Designing a minibinder against a DUF2746 domain-containing protein

The target is a DUF2746 domain-containing protein from Spirosoma aureum.

Target sequence: MEWTALFTDVLKLSPFVAALLYFLMTVWNTMRATQDALFTSMKENQAQGLQMQEKHIMAQNNSADANRQLASAIGDLKDHLSDKLDEVKSTLPRNGSPVRRTPASVEIPKAAA

Starting binder: SSKEKALNASIKEVAKDKELRKPTLNLAKAYFKMKKTFAAAEKKGTDKTKERYYKATRKAQKALLYWILVAKEVLN

This is the structural model for those sequences.
Amino acid sequence: MEWTALFTDVLKLSPFVAALLYFLMTVWNTMRATQDALFTSMKENQAQGLQMQEKHIMAQNNSADANRQLASAIGDLKDHLSDKLDEVKSTLPRNGSPVRRTPASVEIPKAAA
Amino acid sequence: SSKEKALNASIKEVAKDKELRKPTLNLAKAYFKMKKTFAAAEKKGTDKTKERYYKATRKAQKALLYWILVAKEVLN
Repeated sequence: MEWTALFTDVLKLSPFVAALLYFLMTVWNTMRATQDALFTSMKENQAQGLQMQEKHIMAQNNSADANRQLASAIGDLKDHLSDKLDEVKSTLPRNGSPVRRTPASVEIPKAAA
Repeated sequence: SSKEKALNASIKEVAKDKELRKPTLNLAKAYFKMKKTFAAAEKKGTDKTKERYYKATRKAQKALLYWILVAKEVLN
């Protein structure tokens, strides 16, 4: 699913969530771009010994594991936001206007950290 | 640069949330360190500068994962 469509919908509803998504995507995209750039540079630099290349390959494998965790967590966040947007957009009878929602203090407690 | 202004504005906006403030500032710090060490690794290309980049990136990865978990809780 493209982030662009989600970002457009979020901008209509919440500047806070739009800023959150912009920060997330900027950090993630830059992180991946720098990793890819160094990987390409390492492959092109064949003057290094085998021992040094093995060290960098191990560091890349550790980064790849972390990136898989991050990609999964980002995907979960995207699905969560999409579900919330669908809830907001869902058709409801005009009974119980949404603007009369009780304060957030009566909702389920937020995460402890 | 205008891209950094937009990023700084997004950091300030997200940091307004009491639960996200500390994770957001920590992630921003790790992000800028990663960029700084990347620039050094790209310029010098030594094993030492690459190792510093790998360490900074690992810290940024950890900070990002924690930030995402907190952000998910804040967003319900």

All structures and binding changes here are computational predictions, not experimental observations.

The Leu7Phe/Leu27Phe substitution in the binder sharply reduces predicted affinity. Both leucines, in helices 1 and 2, lie against target Phe23. The larger rings keep that contact and add target Val27, but binder Tyr53 loses its packing on target Thr34 and a hydrogen bond to the target backbone. Extra bulk may disturb the fit farther along. The starting design remains the baseline.

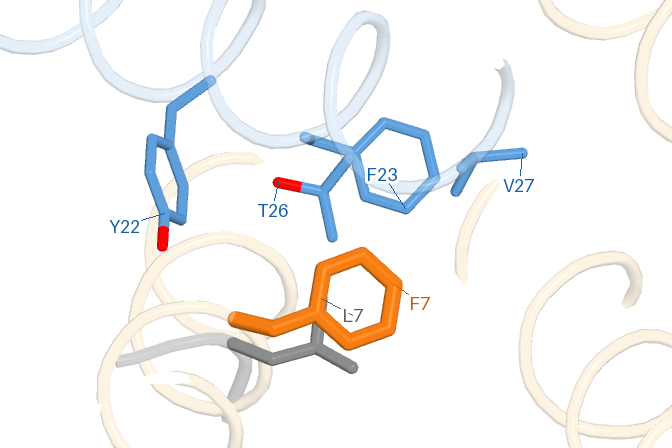
Leu7Phe beside target Phe23, Thr26 and Val27, with the old side chain gray, the new one orange and target residues blue. Each close-up shows one of several predicted models, with close polar atoms joined by dashes; the discussion ignores those that don't recur across predictions.

When introduced into helix 3, Lys50Arg/Tyr54Val has little effect on predicted binding. Arginine rests on target Met42, whereas lysine lay against target His56. Valine gives up the tyrosine's contact with His56 and only grazes target Ala59. Binder Asp47 also loses its hydrogen bond to His56, so these contacts seem dispensable or offset. Neither mutation is kept.

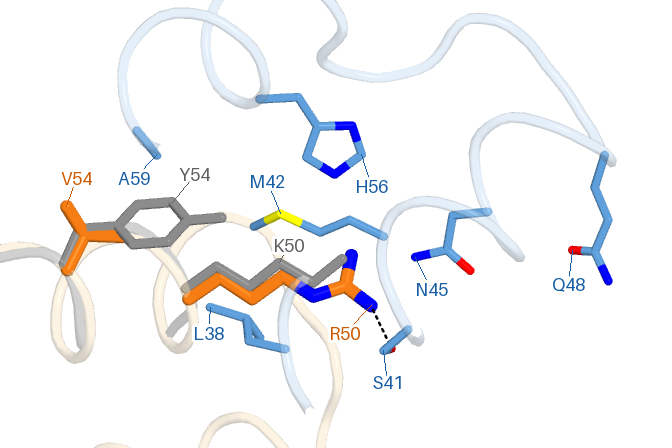
Lys50Arg/Tyr54Val with target Met42, His56 and Ala59.

With Ala6Val/Glu73Asn, the binder is predicted to grip the target about as well as before. Valine in helix 1 meets target Tyr22 just as alanine does, and binder position 73 makes no lasting target contact with either side chain. The interface gains nothing new, and the baseline stands.

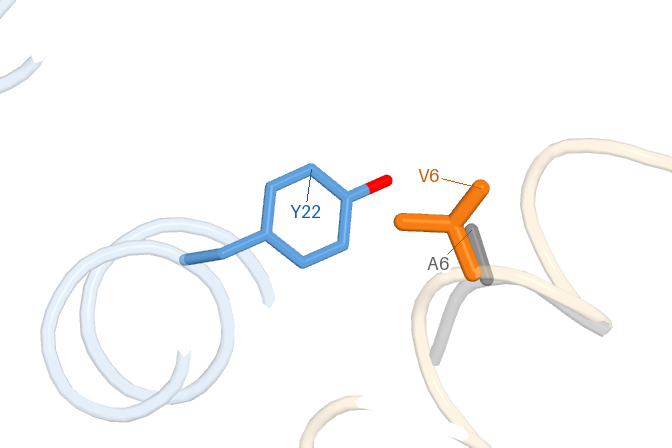
Ala6Val next to target Tyr22.

The variant carrying Ala28Met/Phe38Met, both in helix 2, underperforms the baseline in predicted binding. Met28 makes fuller contact with target Phe23 than alanine did. Met38 stays on target Thr34 but trades target Ala37 for Leu38, while binder Tyr53 loses both its hydrogen bonds. Replacing a rigid ring with a flexible chain may loosen this patch, though either mutation could be responsible.

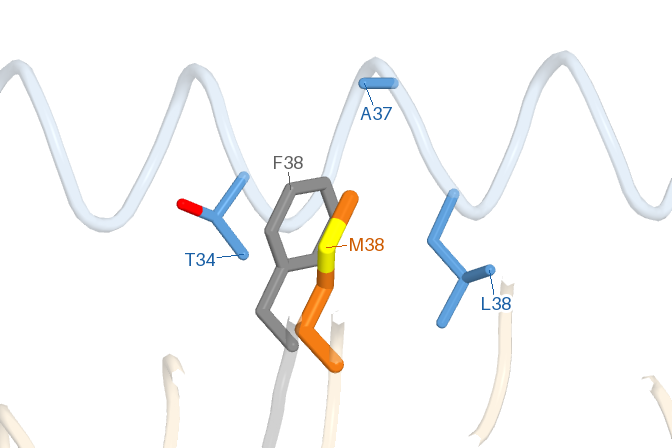
Phe38Met with target Thr34, Ala37 and Leu38.

Introducing Leu20Met/Leu27Phe into helix 2 lowers predicted affinity. Binder position 20 only brushes the target with either residue. Phe27 again reaches beyond target Phe23 to Val27 and Met31, but binder Met34 and Lys35 lose target Thr30, and binder Leu64 loses target Val27. The ring appears to win its contacts at its neighbours' expense, and the pair is dropped.

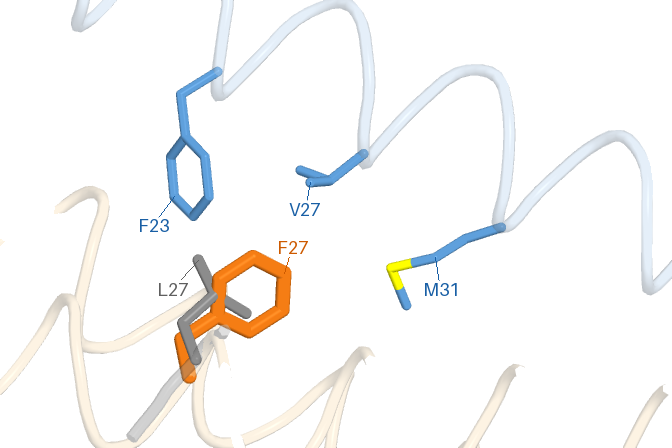
Leu27Phe among target Phe23, Val27 and Met31.

After Asp47Pro/Gln61Tyr, the binder is expected to hold the target far more loosely. In the baseline's helix 3, Asp47 hydrogen bonds to target His56. Gln61 lies against target Met31, Ala66 and Leu70 and hydrogen bonds to target Asn67 and the Ser63 backbone. The variant cannot be placed reliably on the target, so its contacts are unknown. Proline may strain the helix, or tyrosine may be too large to replace the amide.

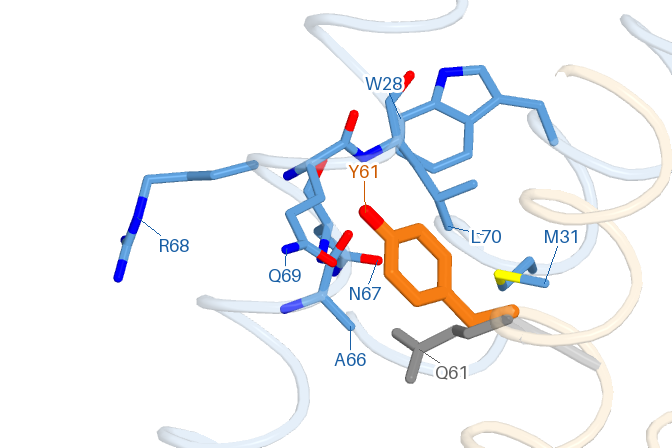
Gln61Tyr, laid onto the earlier design's pose, near target Met31, Ala66, Asn67 and Leu70.

The Tyr31His/Lys50Leu substitution enhances predicted affinity. Histidine in helix 2 keeps the tyrosine's packing on target Val27 and Thr30 but loses the hydrogen bond to Thr30. Where lysine touched only target His56, leucine adds target Leu38 and Met42, a hydrophobic patch that plausibly suits an uncharged side chain. Binder Leu27 and Ala28 also gain contacts with target Val27 and Phe23, respectively. The two effects cannot be separated, and both mutations enter the baseline.

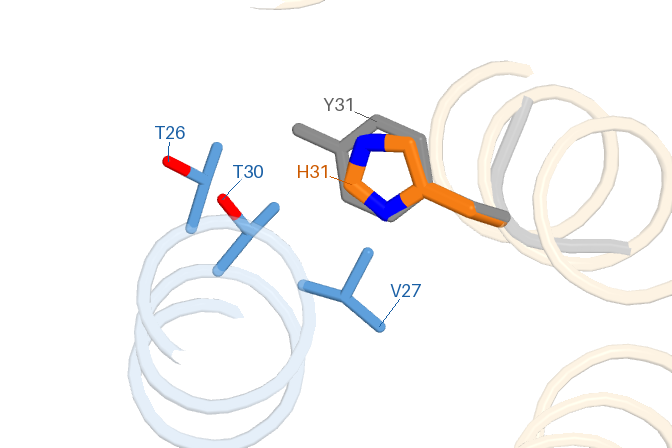
Tyr31His with target Thr26, Val27 and Thr30.

In this new baseline, Asp47Tyr/Lys72Ile impairs predicted binding. Here Asp47 forms a salt bridge with target Lys55 and a hydrogen bond to target His56. Tyrosine contacts target Met52 and hydrogen bonds to Lys55, but has no charge to offer. Farther along helix 3, isoleucine keeps target Leu77 and adds target Asp76, putting a nonpolar group beside an acid. Either loss of charge could matter, and neither mutation is kept.

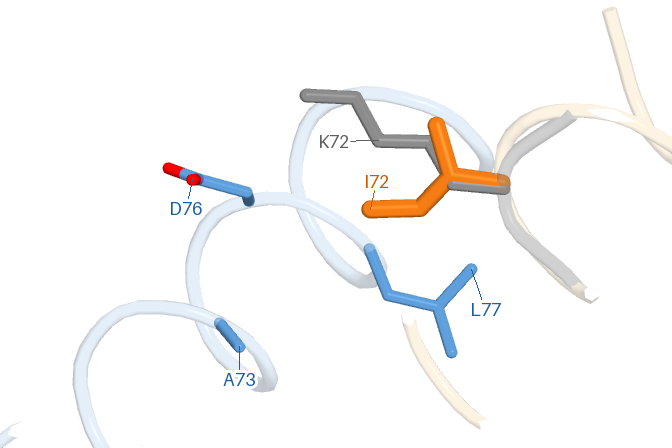
Lys72Ile near target Asp76 and Leu77, with the old binder laid onto the new pose.

With Tyr53Phe/Leu75Phe, the binder is predicted to grip the target better. Phe53 loses the tyrosine's hydrogen bonds to target Thr34 and the Gln35 backbone but still lies against target Thr34 and Leu38. At the end of helix 3, Phe75 keeps the leucine's contacts with target Leu20 and Leu81, adds target Phe16 and Val17, and makes a backbone hydrogen bond to target His80. Filling this hydrophobic cluster is a plausible source of the gain, though it is not tested alone. Both mutations are carried forward.

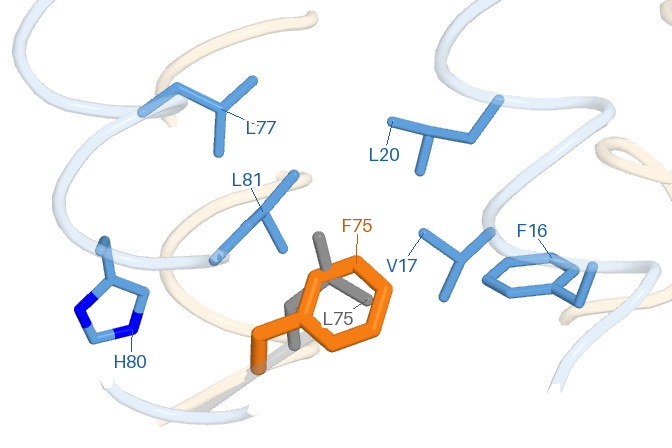
Leu75Phe among target Phe16, Val17, Leu20, His80 and Leu81.

The variant carrying Asp47Trp/Thr57Leu falls far short of the baseline in predicted binding. Tryptophan spreads over target Met52, Lys55 and His56 in place of the aspartate's hydrogen bond. Leu57, in mid helix 3, adds target Met31 to the threonine's contact with target Gln35. Meanwhile, binder Glu51 loses its salt bridge to Lys55, and binder Gln61 a hydrogen bond to target Ser63. The added bulk seems a poor exchange for polar pairing.

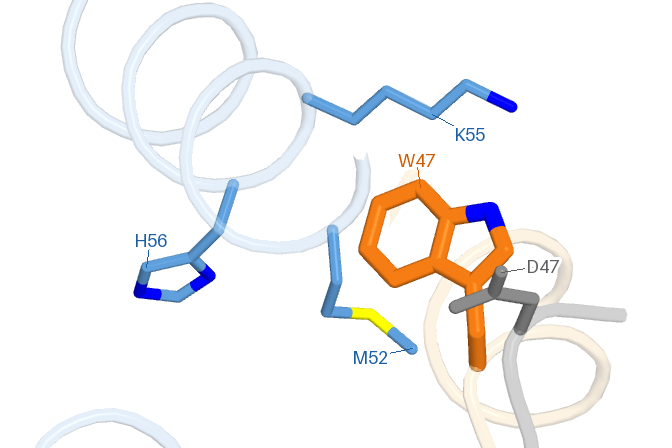
Asp47Trp with target Met52, Lys55 and His56.

Introducing Ala28Ile/Tyr54Thr leaves predicted affinity about the same. Isoleucine touches target Phe23, as alanine now does. Threonine keeps target Ala59 but loses the tyrosine's contacts with target Leu38 and His56. This is further evidence that binder position 54 does not need a large ring. The baseline is unchanged.

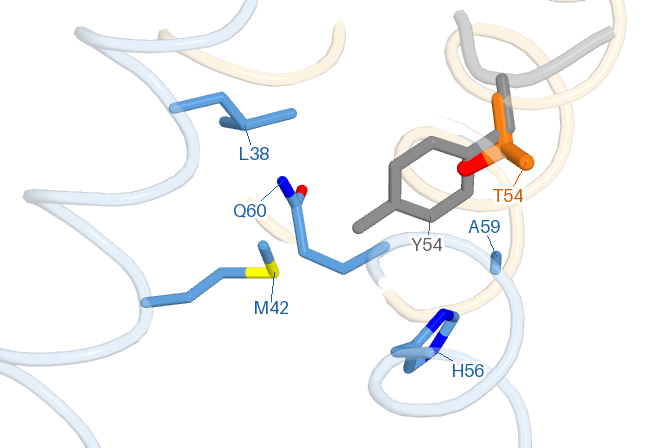
Tyr54Thr near target Leu38, His56 and Ala59.

After Val14Trp/Ile68Met, the binder is expected to hold the target much more loosely. Tryptophan in helix 1 adds target Phe16 and Phe23 to the valine's Ala19 and Leu20. Methionine in helix 3 adds target Leu24 to the isoleucine's Ala73, Ile74 and Leu77. However, binder Asp17 loses Phe16 and binder Ala71 loses Leu77. Compact, branched side chains may simply fit these sites better.

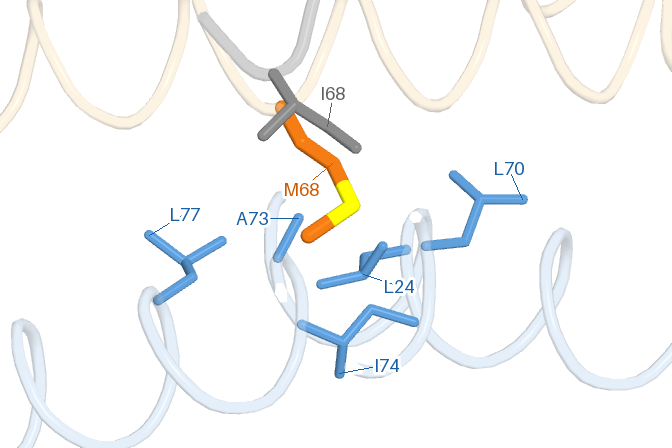
Ile68Met among target Leu24, Ala73, Ile74 and Leu77.

The Phe53Met/Tyr54Leu substitution is roughly neutral for predicted affinity. Of their former target partners, position 53 keeps Leu38 but loses Thr34, and position 54 keeps only His56. Binder Asp47 again loses its hydrogen bond to His56 without evident cost. This stretch of helix 3 appears to tolerate nonaromatic side chains, but the baseline stays.

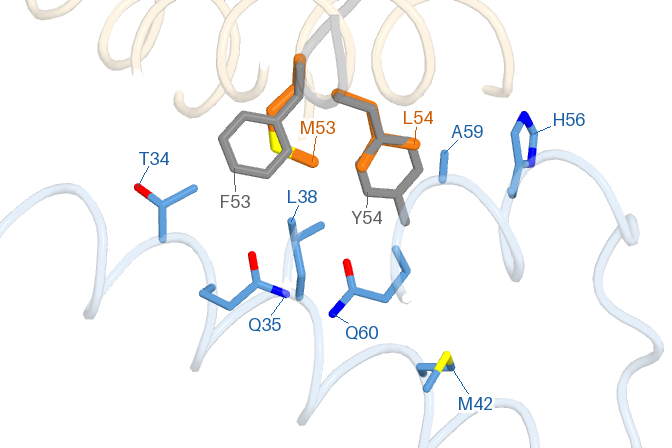
Phe53Met/Tyr54Leu with target Thr34, Leu38, His56 and Ala59.

When introduced into the binder, Leu20Ile/Ile68Met severely impairs predicted binding. Position 20 still only skims target Phe16 and Leu20. Met68 again adds target Leu24, while binder Leu64 loses target Met31. The contacts explain little of so large a drop. Ile68Met now appears in two large losses, which casts suspicion on it without isolating it.

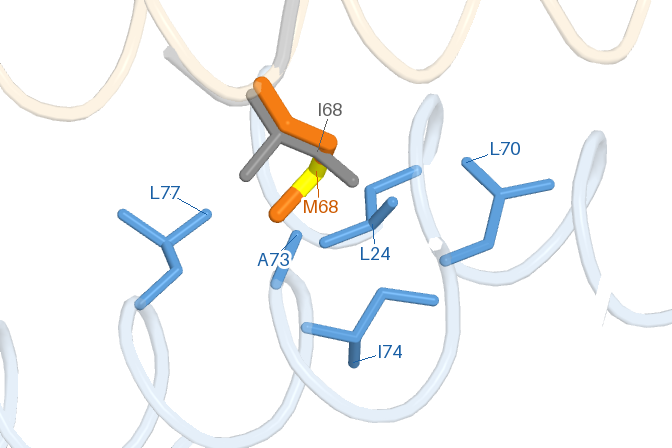
Ile68Met with target Leu24, Leu70, Ala73, Ile74 and Leu77.

With Leu27Phe/Phe53Leu, the binder is predicted to grip the target far worse. Phe27 touches the same target residues as leucine, Phe23 and Val27, and binder Lys35 again loses target Thr30. Leu53 keeps only target Leu38, as methionine did in a neutral variant. That comparison points toward Phe27, which accompanies a loss with three different partners.

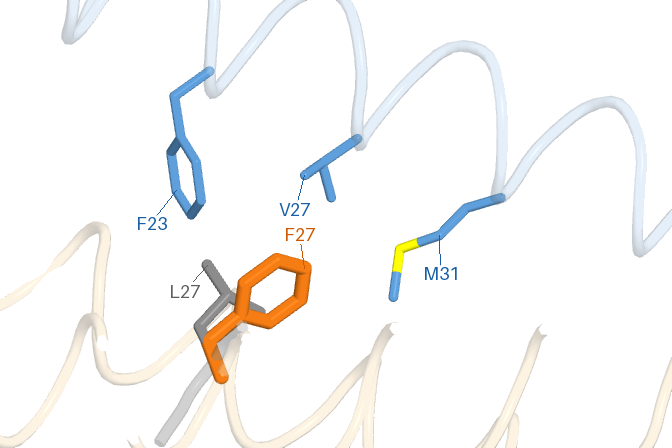
Leu27Phe beside target Phe23, Val27 and Met31.

The variant carrying Ser10Asp/Glu51Val underperforms the baseline in predicted binding. Aspartate in helix 1 keeps the serine's contact with target Ala19, but brings a charge to a largely nonpolar surface. Valine in helix 3 gives up the glutamate's salt bridge to target Lys55 and finds no stable replacement. Either change could be costly, and both are dropped.

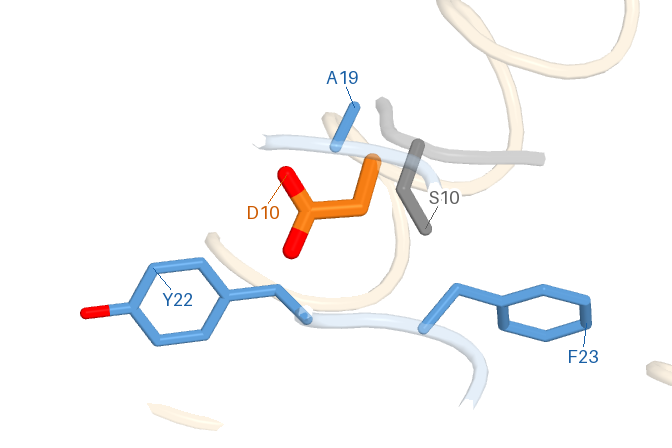
Ser10Asp near target Ala19, Tyr22 and Phe23.

Introducing Lys35Ser/Glu51Tyr greatly lowers predicted affinity. Serine in helix 2 hardly reaches target Thr30, where the long lysine chain rested. Tyrosine, like valine, loses the salt bridge to target Lys55 and makes no persistent contact. Two interactions disappear with nothing in return, which probably explains the decline.

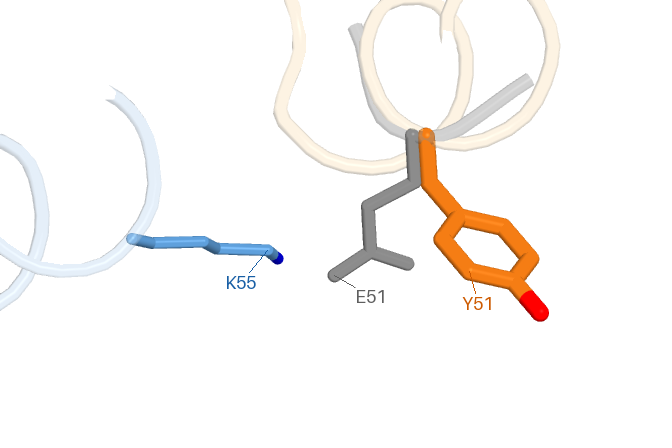
Glu51Tyr with target Lys55.

After Phe38Thr/Asp47Val, the binder is expected to hold the target far more loosely than the baseline does. Threonine keeps target Thr34 but loses the ring's contact with target Ala37. Valine trades the hydrogen bond to target His56 for contact with target Met52, and binder Leu50 also shifts from His56 to Met52. Since that hydrogen bond is lost in neutral variants too, the missing charge or ring is a likelier cause.

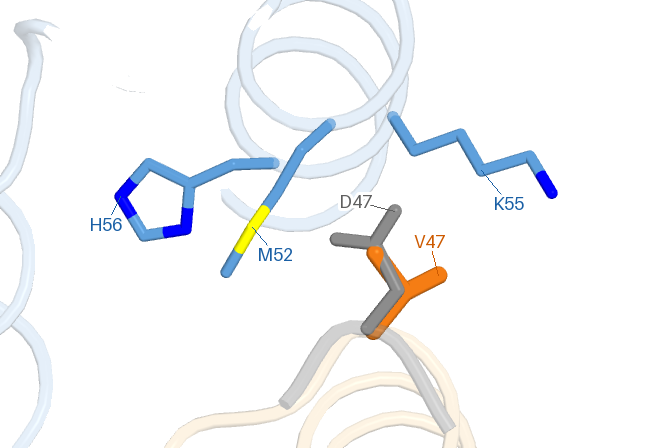
Asp47Val with target Met52, Lys55 and His56.

The best design overall carries Tyr31His/Lys50Leu/Tyr53Phe/Leu75Phe. It is predicted to bind far better than the starting binder, with a confidently modelled interface.

Final binder: SSKEKALNASIKEVAKDKELRKPTLNLAKAHFKMKKTFAAAEKKGTDKTLERFYKATRKAQKALLYWILVAKEVFN

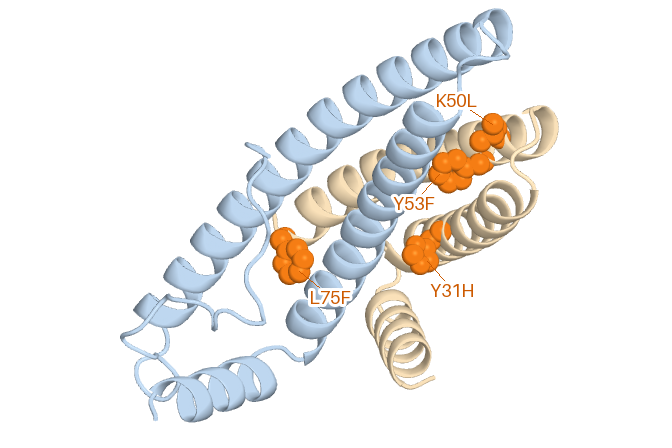
The final complex, with the target pale blue, the binder pale orange and side chains that differ from the start as orange spheres.

For this target, the predictions favor a long, closely fitted hydrophobic face, although the paired mutations make each single-position preference an inference. Binder Leu7, Val14, Leu27 and Ile68 supply medium-sized aliphatic side chains along the surface running from target Ala19 and Phe23 to Leu77. Binder Ile11, Leu64 and Trp67 also line this face but are untested. The gains come with Leu50 against target Leu38, paired with His31, and with Phe75 among target Phe16, Val17, Leu20 and Leu81, paired with Phe53. Binder Phe38 is best left aromatic and Lys35 long, while positions 53 and 54 tolerate some nonaromatic residues.

The predictions also favor keeping binder Asp47 and Glu51 acidic near target Lys55 and His56, and Gln61 as an amide beside target Ser63 and Asn67. They disfavor larger aromatics at binder positions 7, 14 and 27, methionine at 68, and possibly leucine at 57 or an acid at 10. Many of the weaker variants add contacts, so a side chain is best judged by how well it fits and what it displaces.